# Tuning a minibinder against a gamma-glutamyl-gamma-aminobutyrate hydrolase family protein

The target is a gamma-glutamyl-gamma-aminobutyrate hydrolase family protein from Actinomycetes.

Target sequence (possibly one domain of the protein): MSSLNSAERARRPLIGVTGRRSSAGRLTVEPRYRHLEFDMHYSDFPTRLSAEGAIVVQIPYEASGIDLIERLDGIVISGGQDVHPETLGIDAAPTDPDCDLRRDAHEIELISGAVELDTPLLGVCRGMQMLNVALGGTLVPDLATIGIDHRSPGQDIADETHPVRTATDSTVFEIYGAHVEVNSLHHQAVDRLGPHLNACGWAPDGVVEAVEMSGRPIVGIQWHPEWRRKDPVFAWLVQVALARKEALDGVA

Starting binder sequence: RALTLEEAQQRMIDATSEDEVLAAFAKANRAAGGDEDKLKLLFRAYNEYQKTGTTDKVREILS

Predicted structure:
Amino acid sequence: MSSLNSAERARRPLIGVTGRRSSAGRLTVEPRYRHLEFDMHYSDFPTRLSAEGAIVVQIPYEASGIDLIERLDGIVISGGQDVHPETLGIDAAPTDPDCDLRRDAHEIELISGAVELDTPLLGVCRGMQMLNVALGGTLVPDLATIGIDHRSPGQDIADETHPVRTATDSTVFEIYGAHVEVNSLHHQAVDRLGPHLNACGWAPDGVVEAVEMSGRPIVGIQWHPEWRRKDPVFAWLVQVALARKEALDGVA
Amino acid sequence: RALTLEEAQQRMIDATSEDEVLAAFAKANRAAGGDEDKLKLLFRAYNEYQKTGTTDKVREILS
Repeated sequence: MSSLNSAERARRPLIGVTGRRSSAGRLTVEPRYRHLEFDMHYSDFPTRLSAEGAIVVQIPYEASGIDLIERLDGIVISGGQDVHPETLGIDAAPTDPDCDLRRDAHEIELISGAVELDTPLLGVCRGMQMLNVALGGTLVPDLATIGIDHRSPGQDIADETHPVRTATDSTVFEIYGAHVEVNSLHHQAVDRLGPHLNACGWAPDGVVEAVEMSGRPIVGIQWHPEWRRKDPVFAWLVQVALARKEALDGVA
Repeated sequence: RALTLEEAQQRMIDATSEDEVLAAFAKANRAAGGDEDKLKLLFRAYNEYQKTGTTDKVREILS
């Protein structure tokens, strides 16, 4: 039995993953290197996506525009630092010193292009929040100010701390079923959803934990699937990316 | 071909839908080339559009 078509495996989907730009001083004690910067994401993203059959690349801030996005079969907007207050329309200094307006602008450009080209996109944690903001929504800048805590105290980052209930007619329901137990490591959350986004997953306290564009392969989730023991969302992203690639290429 | 910042800003002003504003904003962000002062101006304009649903304040901010 031919379990794999060699031509189909050779044309594996190309998925880009965003990351942050950080000072080398966070990675080395050598004073002469402190002015240098590194681009990084947690290696769990390429590990999980590669295990599902994708070719994975990191997207630096300089790689953008519709001609880049046309070359990608899928995009992950990864987790990371707080969304900059300027991005949120808040006249305040960031409380997270790692906020990076350049990253916010870059990810909005990628989201805009993915929406234009119907490129499969997964926003993770910060990435879900950026998906919402790029499409005109708002965030709760700090859940603690409204008496809500979604940061797991003192536990393993993989520990499942609350359920998420999913909307029956959603892509997230197709991926996870009616309920999924998730980890939780965030203090910002979506507030008002942008037009074209639908909430499709909720924590028991009503915090929106998943969003999607109806009928499109564009999904955001608030938990960290890359740190769970396993999570079906990576298989989903790779599968929709491959299906889209094959449809565009006309390959049987 | 890449738009200049001025061309992308004018598209934000002339946009007639949310999709058009977002697309123009994304192109303007690209044209700003990581310049934080330019990015702050663009974000203020985009956020005013999101609040009001019109490009009147976008024109005011970007002019």

Every structure and binding outcome here is a computed prediction, and none comes from an assay.

## 1. F43R/N47Q

The first mutant, F43R/N47Q, comes out behind the starting design in the prediction. Both positions lie on binder helix 3. F43 rests among the target's E86, T87, L101, D104, A105 and I108, while N47 hydrogen-bonds to the backbone of target E86 and lies against G89.

The mutant cannot be placed reliably on the target, so its contacts are unknown. Arginine may put a charge where nonpolar surface is needed, and the longer glutamine may overshoot the backbone, but the two effects cannot be separated. The starting design remains the template, the sequence on which the next mutant is built.

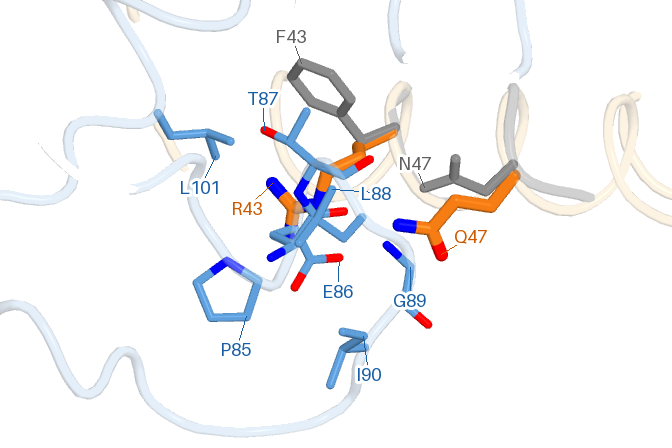
F43R/N47Q laid onto the earlier design's pose near target E86, T87, G89 and L101, with old side chains in gray, new ones in orange and target residues in blue. These views use one predicted model apiece and draw its polar contacts as dashes; a bond that most other predictions lack is treated as absent in the text.

## 2. R44M

With R44M, the modelled interaction gets weaker. R44, on binder helix 3, forms a salt bridge with target E86, and the mutant has no dependable docked position. Methionine is long and flexible like arginine but uncharged, so the missing charge pair is the likely cause. R44 stays.

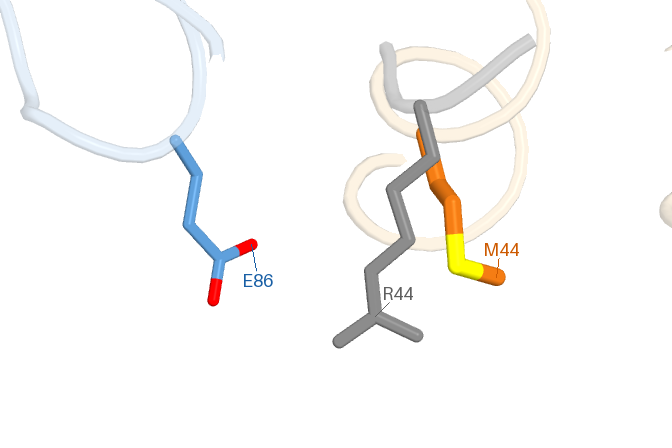
R44M beside target E86.

## 3. N29L/G34D

N29L/G34D scores far above the template. On binder helix 2, N29 rests only on target A105, whereas leucine also reaches I108 and E109. In the following binder loop, G34 hardly meets target R102, but aspartate settles against it. Binder R30 also gains a backbone hydrogen bond to target E109.

Leucine plausibly covers the nonpolar face of this target helix better than a polar amide does. Aspartate suits a positive neighbour, although no salt bridge is seen. Either substitution could supply most of the gain, and both enter the template.

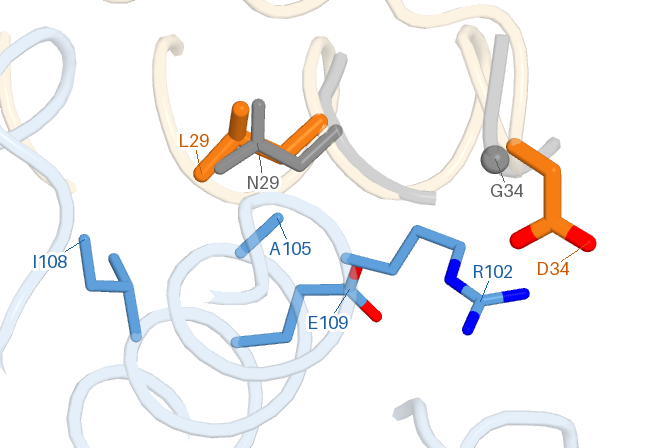
N29L/G34D with target R102, A105, I108 and E109.

## 4. A26S/R44Y

The modelled interface deteriorates sharply with A26S/R44Y. On binder helix 2, A26 only grazes target E109 and S112, and serine sits more firmly against E109. On helix 3, R44 is only lightly in touch with target E86 in this template, and tyrosine finds no lasting partner.

These small contact changes hardly explain so large a drop. Losing the positive charge near E86 would fit the R44M result, but serine also favors helices less than alanine and may share the cost. Neither is kept.

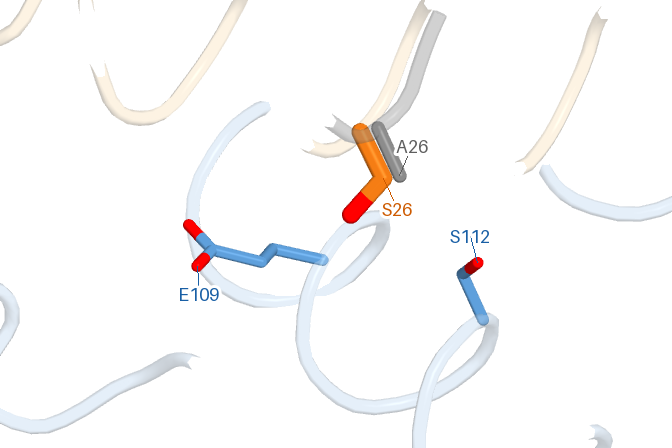
A26S beside target E109 and S112.

## 5. A2R

A2R leaves the prediction essentially unchanged. Position 2 lies in the loop at the binder's N-terminus, where neither alanine nor arginine holds a contact with the target. The added charge apparently has nothing to act on, and the template keeps A2.

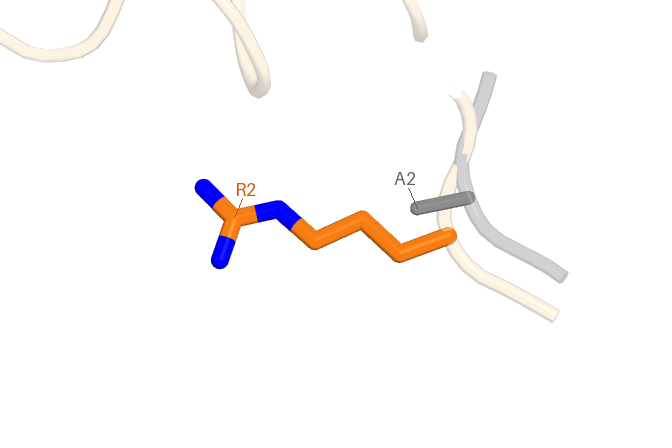
A2R, with no target residue near enough to be drawn.

## 6. L29R

L29R comes out far behind in the prediction. Binder L29 covers target A105, I108 and E109, and with arginine there the complex has no well-defined arrangement. Pairing with E109 might look attractive, but the side chain would also have to lie over alanine and isoleucine, probably a poor setting for a bulky charged group. This single substitution shows that position 29 matters in its own right, and leucine stays.

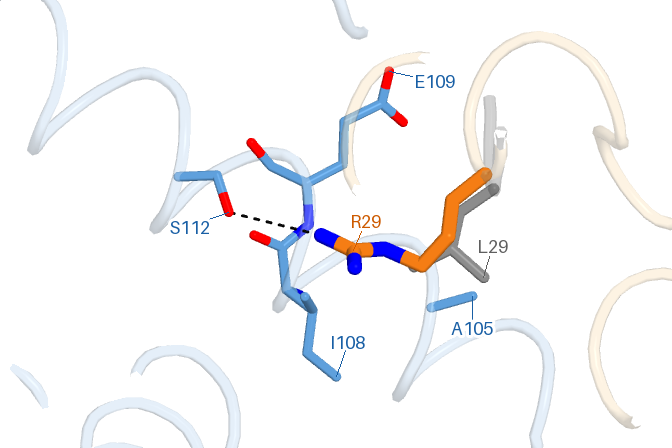
L29R among target A105, I108, E109 and S112.

## 7. L22V

The L22V mutant scores below the template. L22, on binder helix 2, brushes target I108, S112, A134 and L135, while the shorter valine brushes only A134.

The effects spread. Binder L29 loses its contact with target E109, R30 loses its backbone hydrogen bond to that residue, and binder Y46 loses a hydrogen bond to the backbone of target A134. Binder E36 also ends up near the like-charged target D100. Leucine's light contacts may therefore help set the angle of the whole binder. L22 is retained.

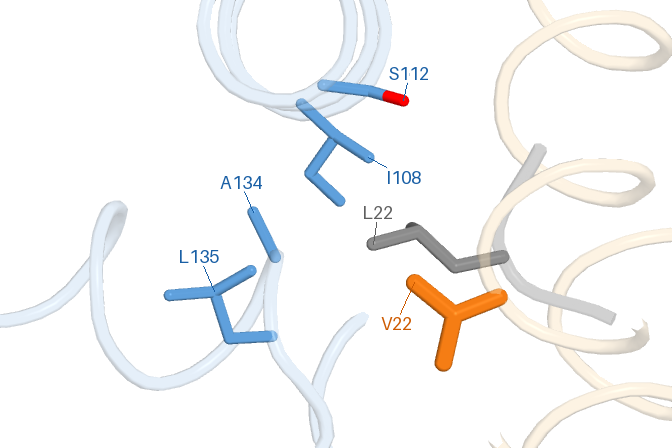
L22V with target I108, S112, A134 and L135.

## 8. A23I/L39W

With A23I/L39W, the modelled interaction gets much weaker. On binder helix 2, A23 just reaches target S112, and isoleucine meets E116 instead. On helix 3, L39 nestles against target L101, R102 and A105, but tryptophan loses A105.

Binder A26 now leans on target E109, and R30 trades its backbone hydrogen bond to E109 for a salt bridge. Meanwhile, binder L29 lets go of E109 and D34 lets go of target R102. The pattern suggests that added bulk, at either position, shifts the binder out of its close fit, and a new salt bridge does not make up for that. The template is unchanged.

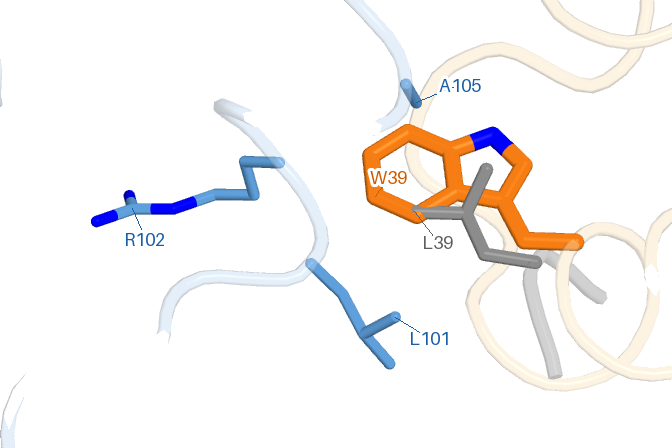
L39W with target L101, R102 and A105.

## 9. R30Y/L39P

R30Y/L39P falls far below the template in the prediction. Binder R30, on helix 2, lies against target G65 and E109 and makes its backbone hydrogen bond to E109, while L39 covers target L101, R102 and A105. The mutant's placement is too uncertain to read contacts from.

Proline lacks a backbone amide hydrogen and may distort helix 3, and tyrosine removes a positive charge beside an acidic residue. Either could contribute, and both are dropped.

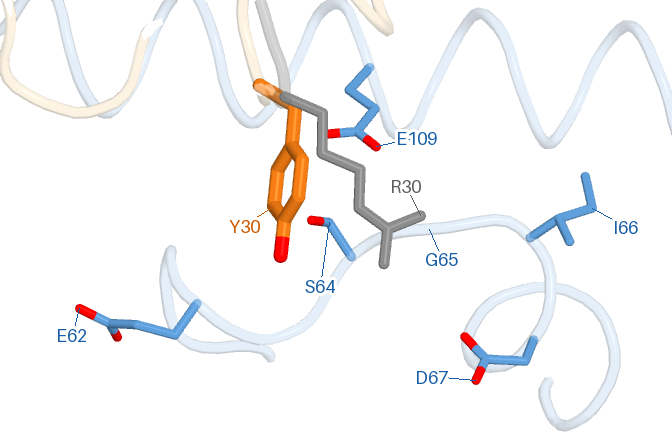
R30Y near target S64, G65, D67 and E109.

## 10. L39E/F43L

The modelled interface deteriorates greatly with L39E/F43L. Binder L39 and F43 sit one turn apart on helix 3 and share target L101 and A105, with F43 extending to I108 and the E86 region. No trustworthy complex emerges for the mutant.

Glutamate probably brings charge onto a greasy patch, even with target R102 nearby, and leucine may lack the reach of phenylalanine. The pair does not reveal which matters more, and neither is carried forward.

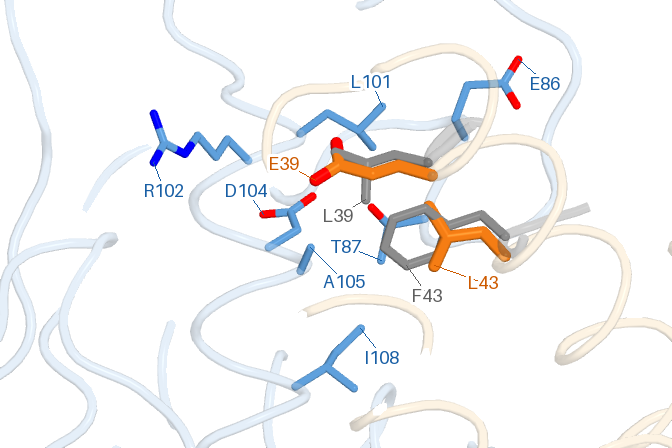
L39E/F43L with target E86, T87, L101, R102, A105 and I108.

## 11. F43M

F43M comes out ahead in the prediction. Methionine meets the same target residues as phenylalanine: E86, T87, L101, D104, A105 and I108. Binder N47 loses its hydrogen bond to the backbone of target E86, so the contacts alone do not explain the gain.

One reasonable inference is that a long, flexible, nonpolar chain follows this uneven pocket better than a rigid ring, while reaching farther than leucine and avoiding arginine's charge. M43 joins L29 and D34 in the template.

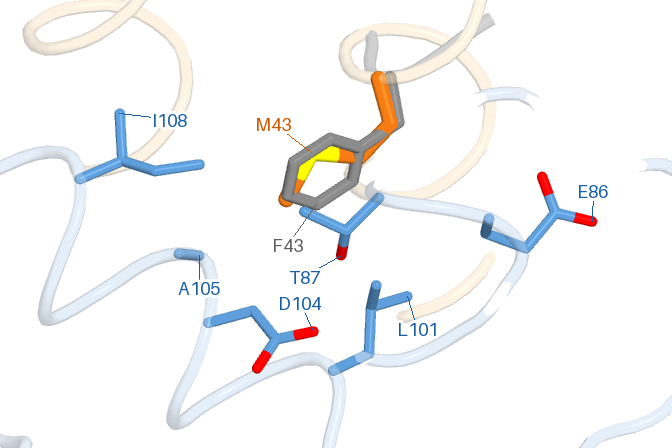
F43M among target E86, T87, L101, D104, A105 and I108.

## 12. A2R

On the updated template, A2R again scores about level. As before, neither side chain at the binder's N-terminus engages the target, which supports reading this position as outside the interface. Alanine remains.

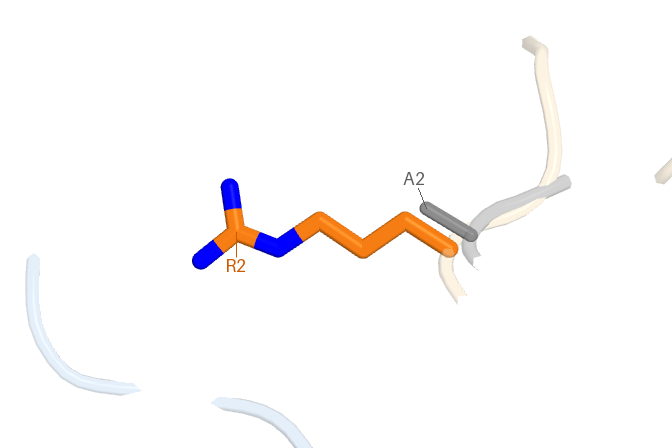
A2R, without any target residue in drawing range.

## 13. Q50M

The modelled interaction gets weaker with Q50M. Q50, on binder helix 3, rests against G136 in a target loop, and methionine does the same. Some distance away, the backbone hydrogen bond from binder R30 to target E109 disappears.

A glycine offers mostly backbone, which may suit a polar amide better than a nonpolar chain, though the local contacts show no difference. Q50 is kept.

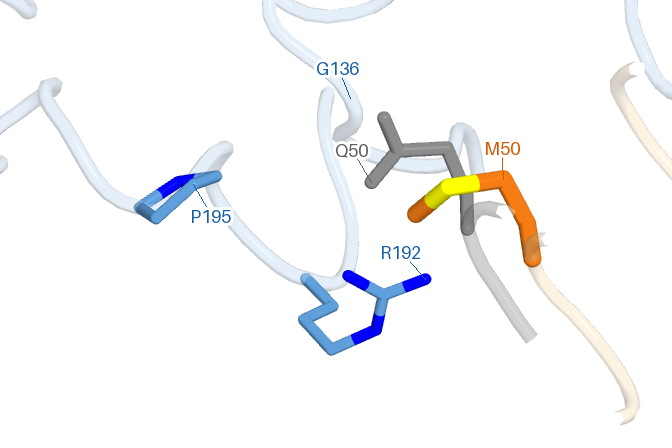
Q50M near target G136, R192 and P195.

## 14. E36L

E36L scores far below the template. E36, early in binder helix 3, only skims target L101, and leucine skims L101 and R102 without gaining a firm hold. Binder D34 comes close to the like-charged target E62, and R30 loses its backbone hydrogen bond to target E109.

Glutamate may help through its charge, given the nearby target R102, or by stabilizing the start of its own helix. Its slight direct contact does not account for the size of the loss. E36 stays.

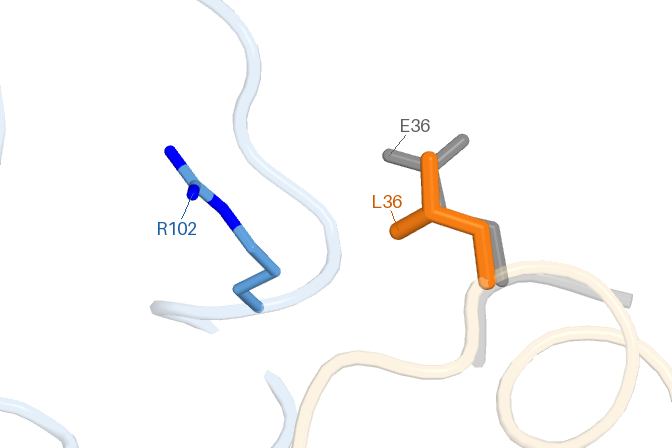
E36L beside target R102.

## 15. R30Y

R30Y, this time alone, comes out behind in the prediction. In the current template, binder R30 rests on target G65, forms a salt bridge with D67 and makes the backbone hydrogen bond to E109. Tyrosine keeps that hydrogen bond and lies against target S64 and E109, but the salt bridge and the G65 contact are gone.

This acidic edge of the site seems to prefer a positive side chain. The loss is milder than with R30Y/L39P, hinting that proline added to that one, although the templates differ. Arginine is retained.

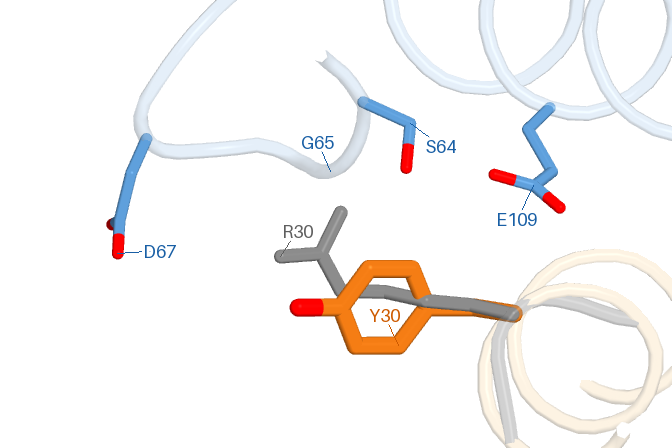
R30Y with target S64, G65, D67 and E109.

## 16. Q50E

With Q50E, the modelled interface deteriorates severely. Glutamate lies against target G136 just as the binder's glutamine does, so the contacts offer no explanation.

The two side chains are nearly identical in shape, but glutamate is negative and cannot donate a hydrogen bond. Taken with Q50M, this suggests that the spot prefers a group that is polar yet neutral. The template keeps Q50.

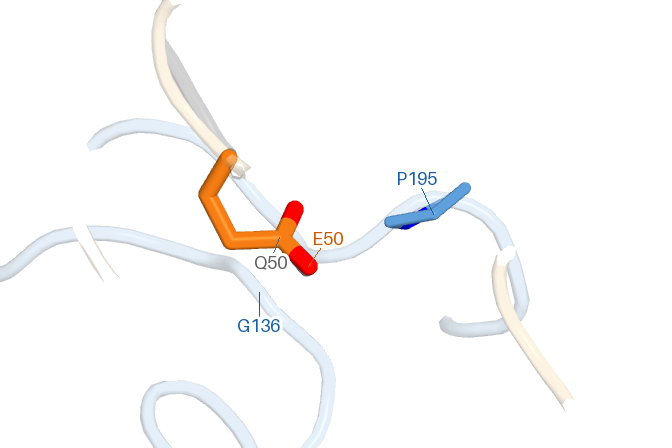
Q50E near target G136 and P195.

## 17. T16G/K27R

T16G/K27R finishes roughly even with the template in the prediction. Binder position 16, in a loop, stays clear of the target as either threonine or glycine. On helix 2, K27 has no regular partner, whereas arginine forms a salt bridge with target E116.

An exposed salt bridge competes with water and may be worth little, or a small gain may be offset by a floppier loop. Neither substitution is adopted.

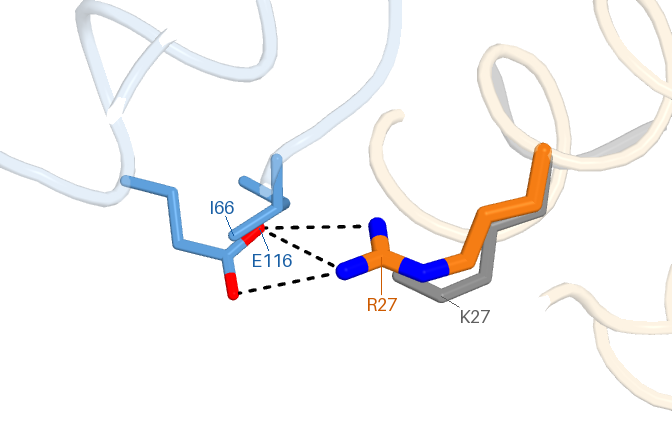
K27R with target I66 and E116.

## 18. L29M/M43A

L29M/M43A makes the modelled interaction far weaker. In the template, binder L29 and M43 converge on target A105 and I108 from different helices, and M43 also fills the space toward target E86, T87, L101 and D104. The mutant yields no credible docked structure.

Alanine would leave much of that pocket empty, which makes it the likelier cause, but methionine at position 29 is not tested alone. Both are discarded.

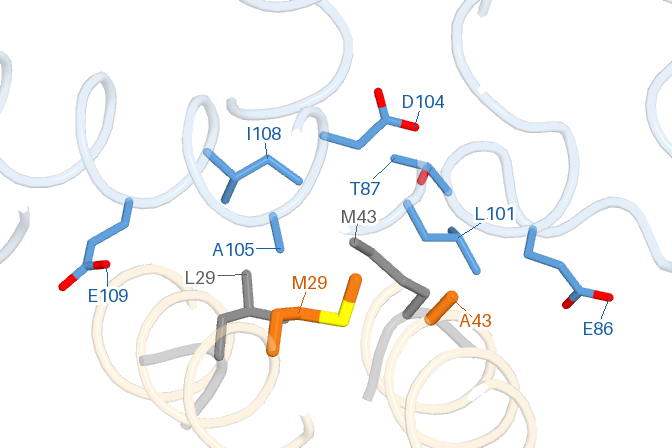
L29M/M43A with target E86, T87, L101, A105, I108 and E109.

## What this target wants from a binder

The best design is the mutant from section 11, carrying N29L/G34D/F43M. It scores far above the starting design, and its interface is predicted with confidence.

Final binder sequence: RALTLEEAQQRMIDATSEDEVLAAFAKALRAAGDDEDKLKLLMRAYNEYQKTGTTDKVREILS

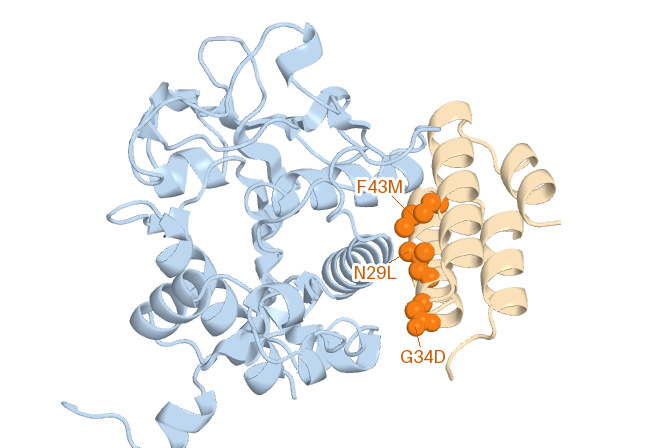
The whole final complex, with the target in pale blue, the binder in pale orange and the side chains that differ from the start as orange spheres.

The predictions favor a close nonpolar fit along the target helix bearing L101, A105 and I108. Binder F25, L29, L39 and M43 supply it. Methionine is preferred to phenylalanine at 43, and leucine is strongly preferred to arginine at 29. Leucine also looks suitable at 39, although its replacements are only tested in pairs, and it does better than valine at 22.

Around that core, the predictions favor positive side chains at binder 30 and 44, facing target D67 and E86, a neutral amide at 50 beside target G136, and glutamate at 36. Binder D34 fits against target R102, but its contribution is not separated from that of L29. The final model also has hydrogen bonds from binder E18 to target H196, and from binder Y46 and N47 to the backbones of target A134 and T87, none tested in isolation.

The changes to avoid, on this computed evidence, are charge or proline in the core, large shifts in core side-chain size, a negative charge at binder 50, leucine at 36 and loss of the arginine at 30 or 44. Substitutions at binder 2, or at 16 and 27 together, make little predicted difference, even when they add a salt bridge.